# A nanobody interface on DarP

The target was DarP, a bacterial protein involved in ribosome maturation. The site considered here was a mostly helical surface with short connecting loops, where charged, polar and nonpolar side chains lay close together.

Target sequence: MTDFIHGDTWDEEEGKSKSQVKREMHELQKLGEELVALSAAARAKVPLDDELKDALQLADKLGNKREALRRHIQFIGRLMRSRDLEPIEQALAILRNTNQAATRQFHKVEHWRDKLLSDNDALTEFIAAYPDVDVQQLRQLIRNAKKEQEKQQPPKYYRELFQLIKPLIITE

The binder was a nanobody, a single antibody domain with three variable loops, CDR1, CDR2 and CDR3, on a supporting framework.

Starting binder sequence: QVQLQESGGGLVQAGGSLRLSCAASGNISLYLSMGWYRQAPGKEREFVAAIDSDGSTKYADSVKGRFTISRDNAKNTVYLQMNSLKPEDTAVYYCASKGGLYWGQGTQVTVSS

This is the structural model for those sequences.
């Protein structure tokens, strides 16, 4: 017999069933996994109290001890039961969305760069979309990047082309 | 949703070198801490190295001084330079986020004596 099948026996916590408590602990464990995975810069943006910060620092130290880390993530999940998670969830939602948006914008710059190097019509399309571009500099970088690719040279102008168009495409 | 792809594995003589690459989709390295793990046949997966968004690094004792983790933000890629390779380094090497949230498919490294 499994514990999560047996009836609607309510947990001591505020009228929740045993099934609800188990689902919530699984969600908290996933939240703990995400907090552990965050870079230091991203984690600094999450409103964490000292107890959670200390627990996450220990998780960082356990990185080469997989079973101990697994158990410690479960402990982090339990710590989160005793506090208001809304500020943490809101910060994580912003980080997830910002990362996805940044990823899409970065790929858009890469797409334009590669298109400018492979499609003869792309220059006209780009100027129409981003009329503030220095057209003469853009043409020069495209020509030079094509030459370095043909000669199998280091991708100096390929990288410079990205840097030229990036601030026009990504305005923040 | 994050995709990780390792490359650069192969067969090498003891004492040799390899460089592994891990390409990540988008600019994910600024969001997640990244690392390398390895799994030898019949053994559990073990930590090798990690790098954070600020460039700080961490290494397993067994690889300190021989392996170097690095990143190239322009390519959104993490590298593992492996020098002075030993037969004991033979394993499948995985790129992963810290804590194992995202994993690559692995690349085989074989070090012959």
């Amino acid at each position: 017999m499994t514990d999560f099948i047996h009836g609607d026996t309510w947990d001591e916590e505020e009228g929740k069933s045993k099934s609800q408590v188990k689902r919530e602990m699984h969600e908290l464990q996933k939240l703990g996994e995400e907090l552990v995975a965050l870079s230091a810069a991203a984690r600094a943006k999450v409103p964490l109290d000292d107890e959670l910060k200390d627990a996450l620092q220990l998780a960082d130290k356990l990185g080469n001890k997989r079973e101990a880390l697994r158990r410690h993530i479960q402990f982090i999940g339990r710590l989160m039961r005793s506090r208001d998670l809304e500020p943490i969830e809101q910060a994580l939602a912003i980080l997830r969305n910002t990362n996805q948006a940044a990823t899409r914008q970065f790929h858009k710059v890469e797409h334009w760069r590669d298109k400018l190097l492979s499609d003869n019509d792309a220059l006209t399309e780009f100027i129409a979309a981003y009329p503030d571009v220095d057209v003469q500099q853009l043409r020069q970088l495209i020509r030079n990047a094509k030459k370095e690719q043909e000669k199998q040279q280091p991708p100096k102008y390929y990288r410079e082309l990205f840097q030229l168009i990036k601030p026009l495409i990504i305005t923040e | 949703q994050v995709q990780l792809q390792e490359s650069g594995g192969g067969l090498v003589q003891a004492g040799g070198s390899l460089r592994l690459s891990c390409a990540a989709s988008g600019n994910i390295s600024l969001y997640l801490s990244m690392g390398w793990y390895r799994q030898a046949p019949g053994k559990e997966r073990e930590f090798v190295a990690a790098i954070d968004s600020d460039g700080s690094t961490k290494y397993a004792d067994s690889v300190k001084g021989r392996f170097t983790i690095s990143r190239d933000n322009a390519k959104n890629t993490v590298y593992l330079q492996m020098n002075s390779l030993k037969p004991e380094d033979t394993a499948v090497y995985y790129c992963a986020s810290k804590g194992g949230l995202y994993w690559g498919q692995g690349t085989q490294v074989t070090v012959s004596s």

Residues were numbered sequentially along each chain, without an antibody numbering scheme. Every structure and every statement about binding came from prediction, and none was measured. Substitutions were always in the binder, and each design was built on the running best and compared with it. At first that was the starting nanobody, which could not be placed reliably on DarP.

## The three binder loops

With Y31K + K58Y, predicted binding came out weaker than for the running best. CDR1 traded an aromatic ring for a positive charge, and CDR2 made the reverse trade. Neither version had a dependable position on the target, so no contact could explain the loss.

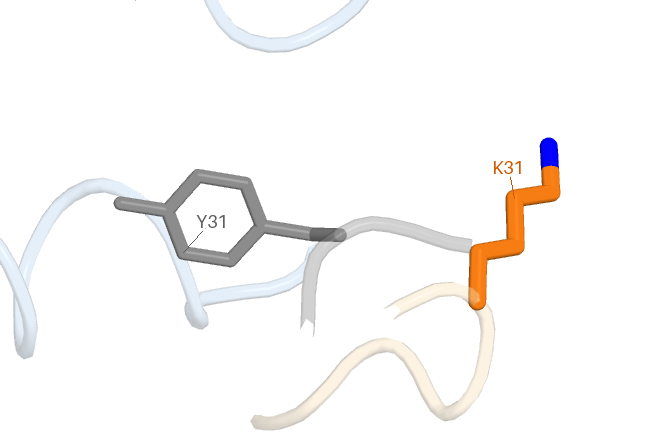
The Y31K substitution is shown with the old side chain in gray and the new one in orange, while target residues, blue in the close-ups, are too distant to appear. These views use one predicted model apiece and draw its polar contacts as dashes; the text goes by what most predictions agree on, which may be fewer bonds.

For the S33F + D52N variant, the interface was predicted to bind worse. A small polar residue in CDR1 became a bulky aromatic one, and CDR2 lost a negative charge. The docking remained uncertain, leaving the cause open.

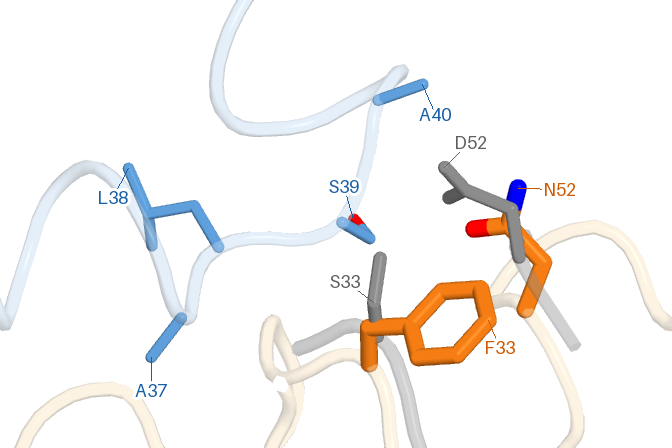
S33F + D52N is shown with target residues A37, L38, S39 and A40.

The L30F + D52Y variant was computed to bind less strongly than the running best. CDR1 and CDR2 each gained an aromatic ring. Such rings can bury considerable surface against a matching patch, but no trustworthy arrangement of the two proteins emerged.

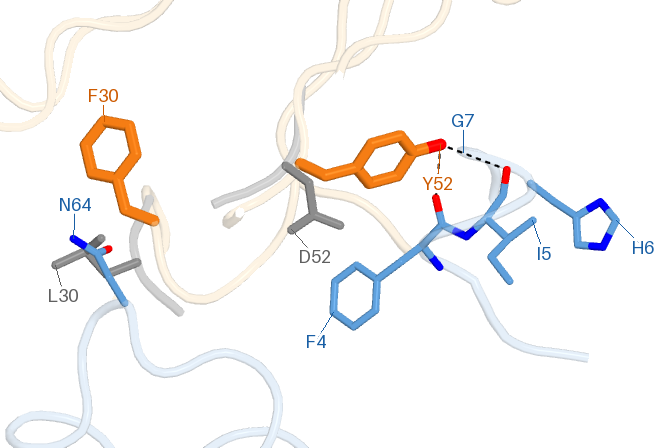
L30F + D52Y is shown with target residues F4, I5, H6, G7 and N64.

When Y31S + G99E was introduced, predicted binding was weakened. CDR1 lost a large ring, while a flexible glycine in CDR3 became an acidic residue. Without a settled complex, the effects of size, flexibility and charge could not be separated.

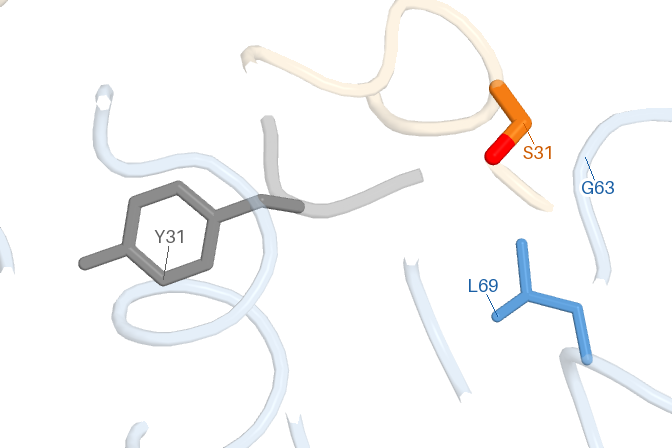
Y31S is shown with target residues G63 and L69.

What Y31S + L32R did to modelled binding was weaken it. The same serine was now paired with a long, positively charged neighbor, making this stretch of CDR1 much more polar. Again, there were no reliable contacts to interpret.

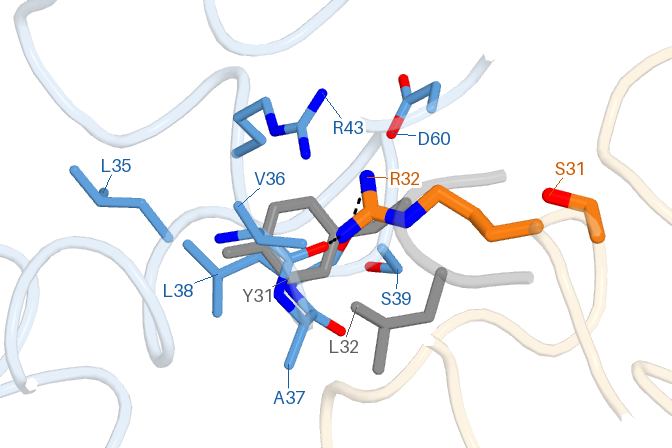
Y31S + L32R is shown with target residues including V36, A37, L38, R43 and D60.

G99S + L101K lowered predicted affinity for the target. Both substitutions made CDR3 more polar, one by adding a hydroxyl group and the other by replacing a hydrophobic side chain with a charged one. Where the loop sat on DarP stayed unresolved.

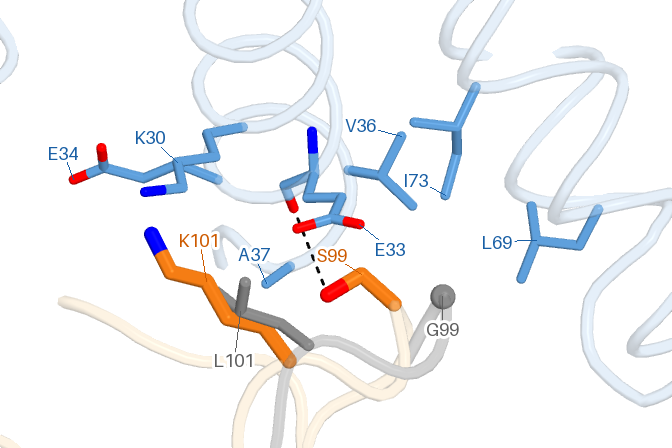
G99S + L101K is shown with target residues including E33, V36, A37 and L69.

With L30F + Y31F, computed binding came out weaker than for the running best. This put adjacent phenylalanines in CDR1, enlarging one side chain and removing the hydroxyl from the other. The model again offered no credible placement.

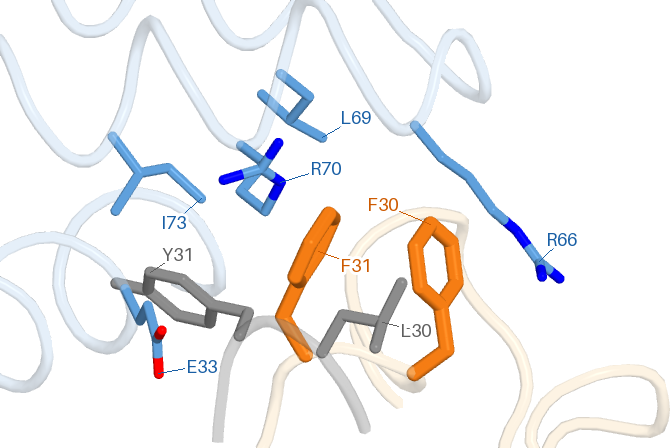
L30F + Y31F is shown with target residues E33, R66, L69, R70 and I73.

The N27V + Y31T variant was predicted to bind worse. Both new CDR1 residues were beta-branched, which restricts the shapes a backbone can adopt, but the docking was too uncertain to test that explanation. Every replacement of binder Y31 so far had accompanied a loss, though always alongside another substitution.

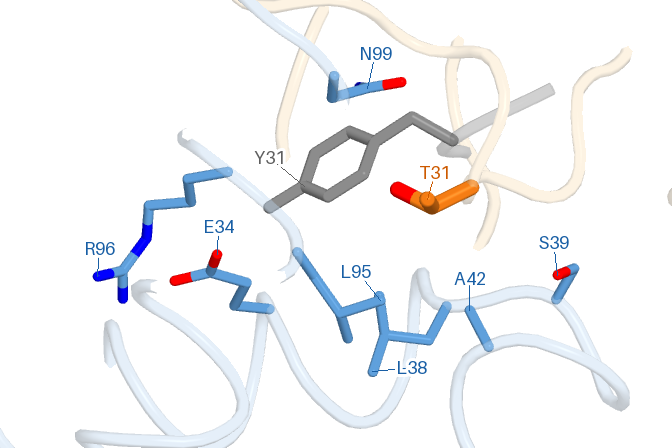
Y31T is shown with target residues including L38, S39, A42 and L95.

The K58S + S97E variant was expected to bind less strongly than the running best. Removing a lysine from CDR2 and adding a glutamate to CDR3 made the binder more negative. Its position on the target was still undefined, so the result established no charge preference.

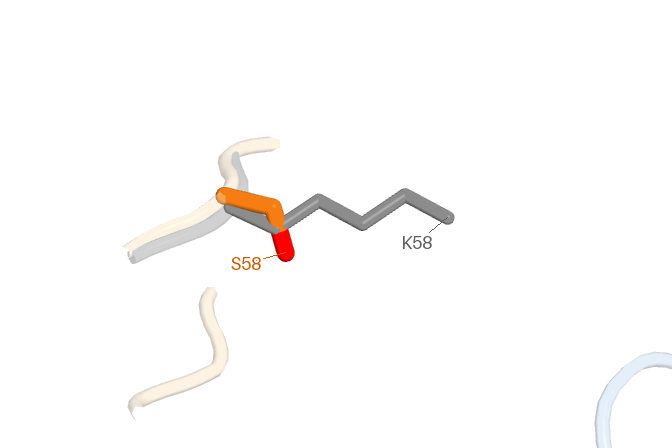
K58S is shown with no target residue close enough to be drawn.

## The first residues of CDR1

When N27Q + I28L was introduced into the running best, still the starting sequence, predicted binding was improved. The nanobody now had an interpretable position on DarP. Binder Q27 hydrogen-bonded to target R96 and rested against it, while binder L28 lay against target E34, L95 and R96.

Both substitutions were chemically modest. Glutamine carries the same amide as asparagine on a longer arm, and leucine branches farther from the backbone than isoleucine. Extra reach and a different shape may have suited this patch, where even the charged residues offered nonpolar stems for packing. Neither substitution was tested alone, and both were carried forward.

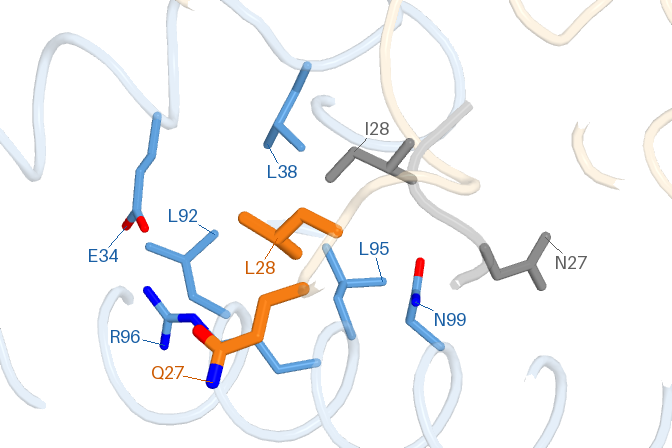
N27Q + I28L is shown with target residues including E34, L95, R96 and N99.

## The middle of CDR1 and the neighboring loop

What L30M + S33P did to predicted binding was strengthen it. Binder M30 kept the backbone hydrogen bond and packing that leucine had made with target N99. Binder S33 had formed a backbone-to-backbone hydrogen bond with target A37, whereas P33 instead nestled against target L38 and S39. Proline cannot donate a backbone hydrogen bond, but its ring offers nonpolar surface and may have steadied the loop.

The surroundings shifted too. Binder L32 met target L38, binder L101 met target L69, and binder N76 hydrogen-bonded to target T103. Meanwhile, binder G26 and Y31 lost contacts with target N99, and binder D52 left target S39. The gain may therefore have reflected a broader resettling of the interface. Both substitutions were kept.

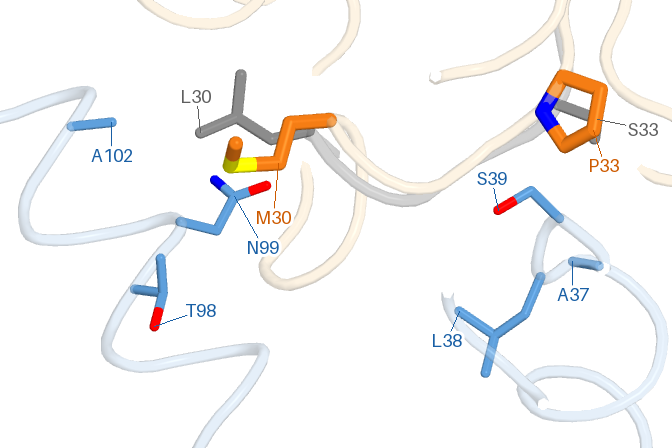
L30M + S33P is shown with target residues including A37, L38, S39 and N99.

M30F + K98P sharply weakened predicted affinity, and the binder could no longer be placed with confidence. In the running best, binder K98 in CDR3 had formed a salt bridge with target D60, hydrogen-bonded to the backbone of target V36 and L38, and touched target A37. It had done so despite the nearby positive charge of target R43.

Proline has neither the reach nor the charge to replace that network, making the loss of lysine a plausible cause. However, phenylalanine might also have fitted poorly where binder M30 had met target N99, and it had appeared at that position in earlier losing designs. The pair was discarded without either being isolated.

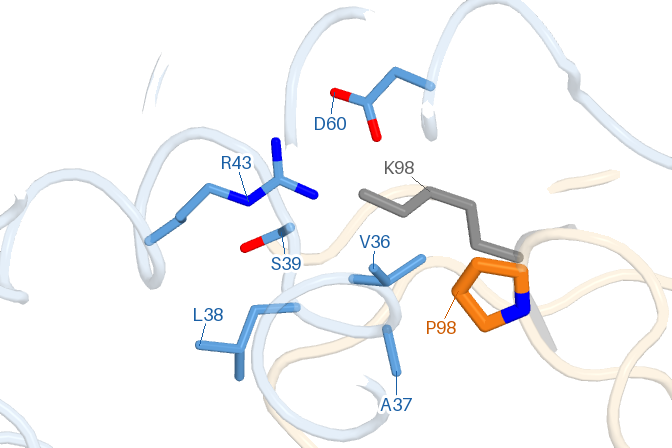
K98P is shown with target residues including V36, L38, R43 and D60.

With S29F + G99H, modelled binding came out stronger than for the running best. Binder G99 had only grazed target G63, N64 and L69. Histidine filled more of that space, packing against target D60, G63 and L69 and hydrogen-bonding to D60. A ring with polar nitrogens seemed well suited to a spot with both an acid and a leucine.

Binder F29 simply retained serine's backbone hydrogen bond to target N99, so the contacts pointed toward histidine without proving it responsible. Elsewhere, binder M30 gained packing with target T98, while binder L28 left target E34. Hydrogen bonds from binder Y31 to target S39 and from binder N76 to target T103 were lost. Both substitutions joined the running best.

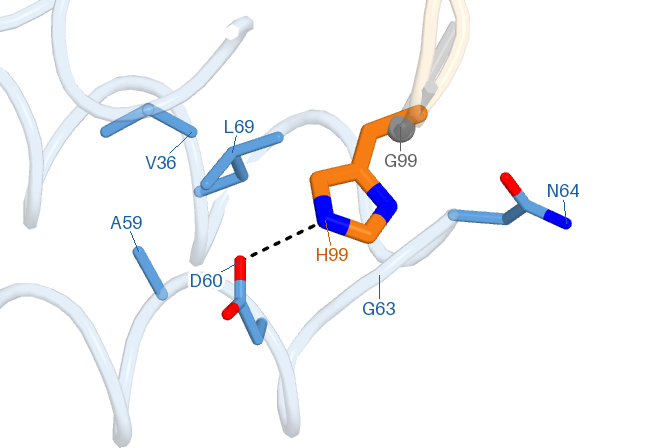
G99H is shown with target residues including D60, G63, N64 and L69.

## The flanks of the interface

For the L28Y + S53H variant, the interface was predicted to bind worse. Binder Y28 kept leucine's contacts with target L95 and R96, extended to target E34, L38 and L92, and added a hydrogen bond to R96. In CDR2, binder H53 preserved serine's hydrogen bond to target S39 and also packed against it. Binder Y31 regained a backbone hydrogen bond to that same serine.

These contacts did not explain the decline. The larger rings may have introduced strain or buried polar groups unfavorably, but that remained conjecture. Touching more of the target did not guarantee a better prediction, and neither substitution was retained.

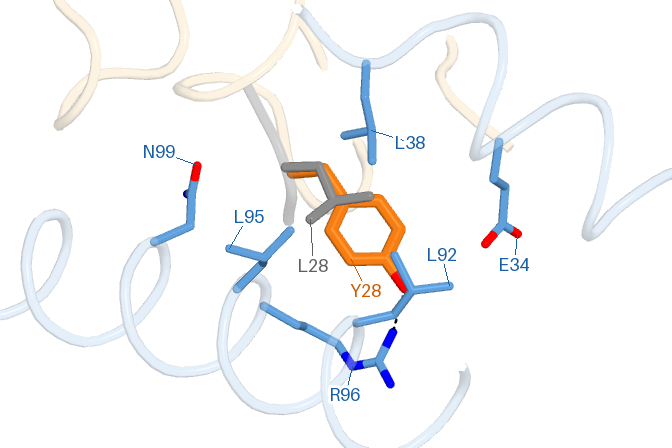
L28Y is shown with target residues including E34, L38, L92, L95 and R96.

The F29M + L101E variant was computed to bind far less strongly than the running best. Binder M29 only brushed target N99, losing the backbone hydrogen bond made by F29. Binder L101 had lain against target E33, V36 and A37, and glutamate kept only the V36 and A37 contacts. An acid beside nonpolar residues and near another acid was plausibly costly, since it would shed water without gaining a complementary charge.

Binder K98 also lost its hydrogen bonds to the backbone of target V36 and L38, and binder R45 came near the like-charged target R66. Binder L28 regained target E34, and binder Y31 bonded to target S39, but these apparently did not compensate. Either substitution could have contributed, and both were dropped.

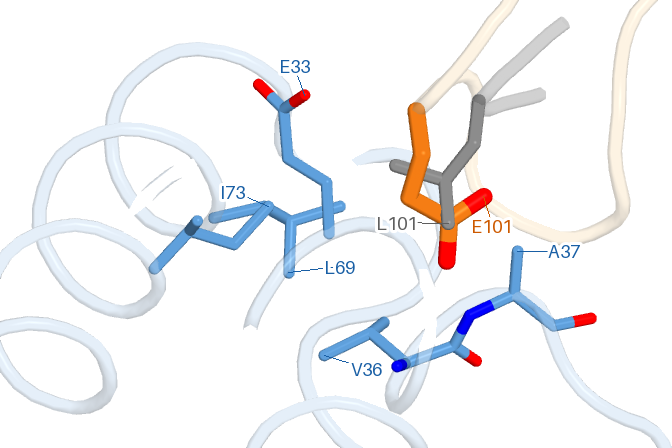
L101E is shown with target residues E33, V36, A37, L69 and I73.

When Q27K + Y102W was introduced, predicted binding was left essentially unchanged. Binder Q27 by then only packed against target R96. Lysine kept that contact, reached target Q100 and added a backbone hydrogen bond to target N99. Binder W102 retained tyrosine's contact with target E33 and extended to target A37. Binder L28 regained target E34, while binder L101 lost target E33. Either both positions were tolerant or their effects offset each other, and the running best stayed as it was.

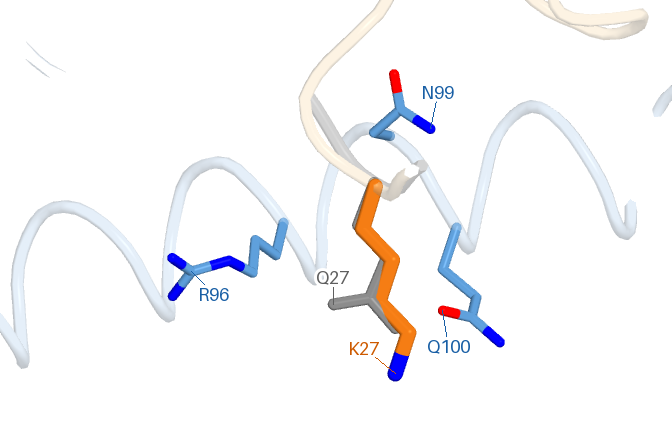
Q27K is shown with target residues R96, N99 and Q100.

## The assembled interface

The best design overall carried N27Q + I28L + S29F + L30M + S33P + G99H. It was predicted to bind far better than the start, although confidence in its interface was only moderate.

Final binder sequence: QVQLQESGGGLVQAGGSLRLSCAASGQLFMYLPMGWYRQAPGKEREFVAAIDSDGSTKYADSVKGRFTISRDNAKNTVYLQMNSLKPEDTAVYYCASKHGLYWGQGTQVTVSS

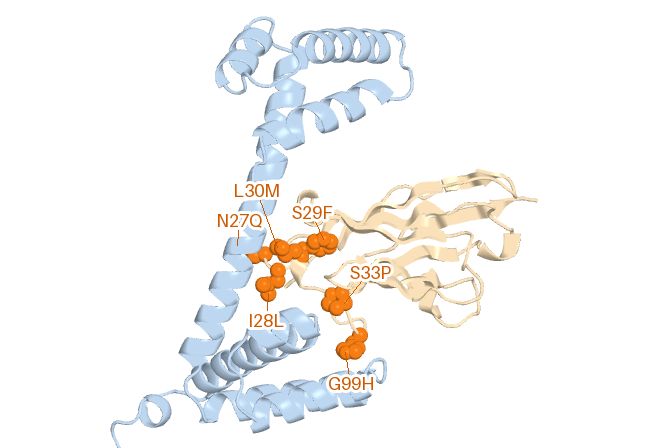
The whole final complex is shown with the target in pale blue, the binder in pale orange and the side chains that differ from the start as orange spheres.

## What the predictions favored on DarP

The predictions favored a CDR1 that spanned two stretches of the target. Binder Q27 and the medium-sized hydrophobic L28 covered target R96, with L28 also meeting L95. Binder F29 and M30 made backbone hydrogen bonds to target N99, and the flexible M30 packed against T98 and N99. Binder Y31 laid its ring against target A42 and L95 and bonded through its backbone to S39. Nonpolar binder L32 and P33 covered target A37 to S39, with the small polar binder S53 also bonding to S39.

In CDR3, the favored arrangement had a long, positive side chain at binder 98, reaching target D60 and the backbone of V36 and L38. It also had a polar ring at binder 99 between target D60 and L69, and an uncharged hydrophobic residue at binder 101 against target E33, V36 and A37. Binder positions 27 and 102 appeared more permissive.

The combinations most clearly disfavored were phenylalanine at binder 30 with proline at 98, and methionine at 29 with glutamate at 101. Larger rings at binder 28 and 53 together also fared worse. Because substitutions always came in pairs, these preferences remained inferences about individual positions, and whether any design really bound DarP was unknown.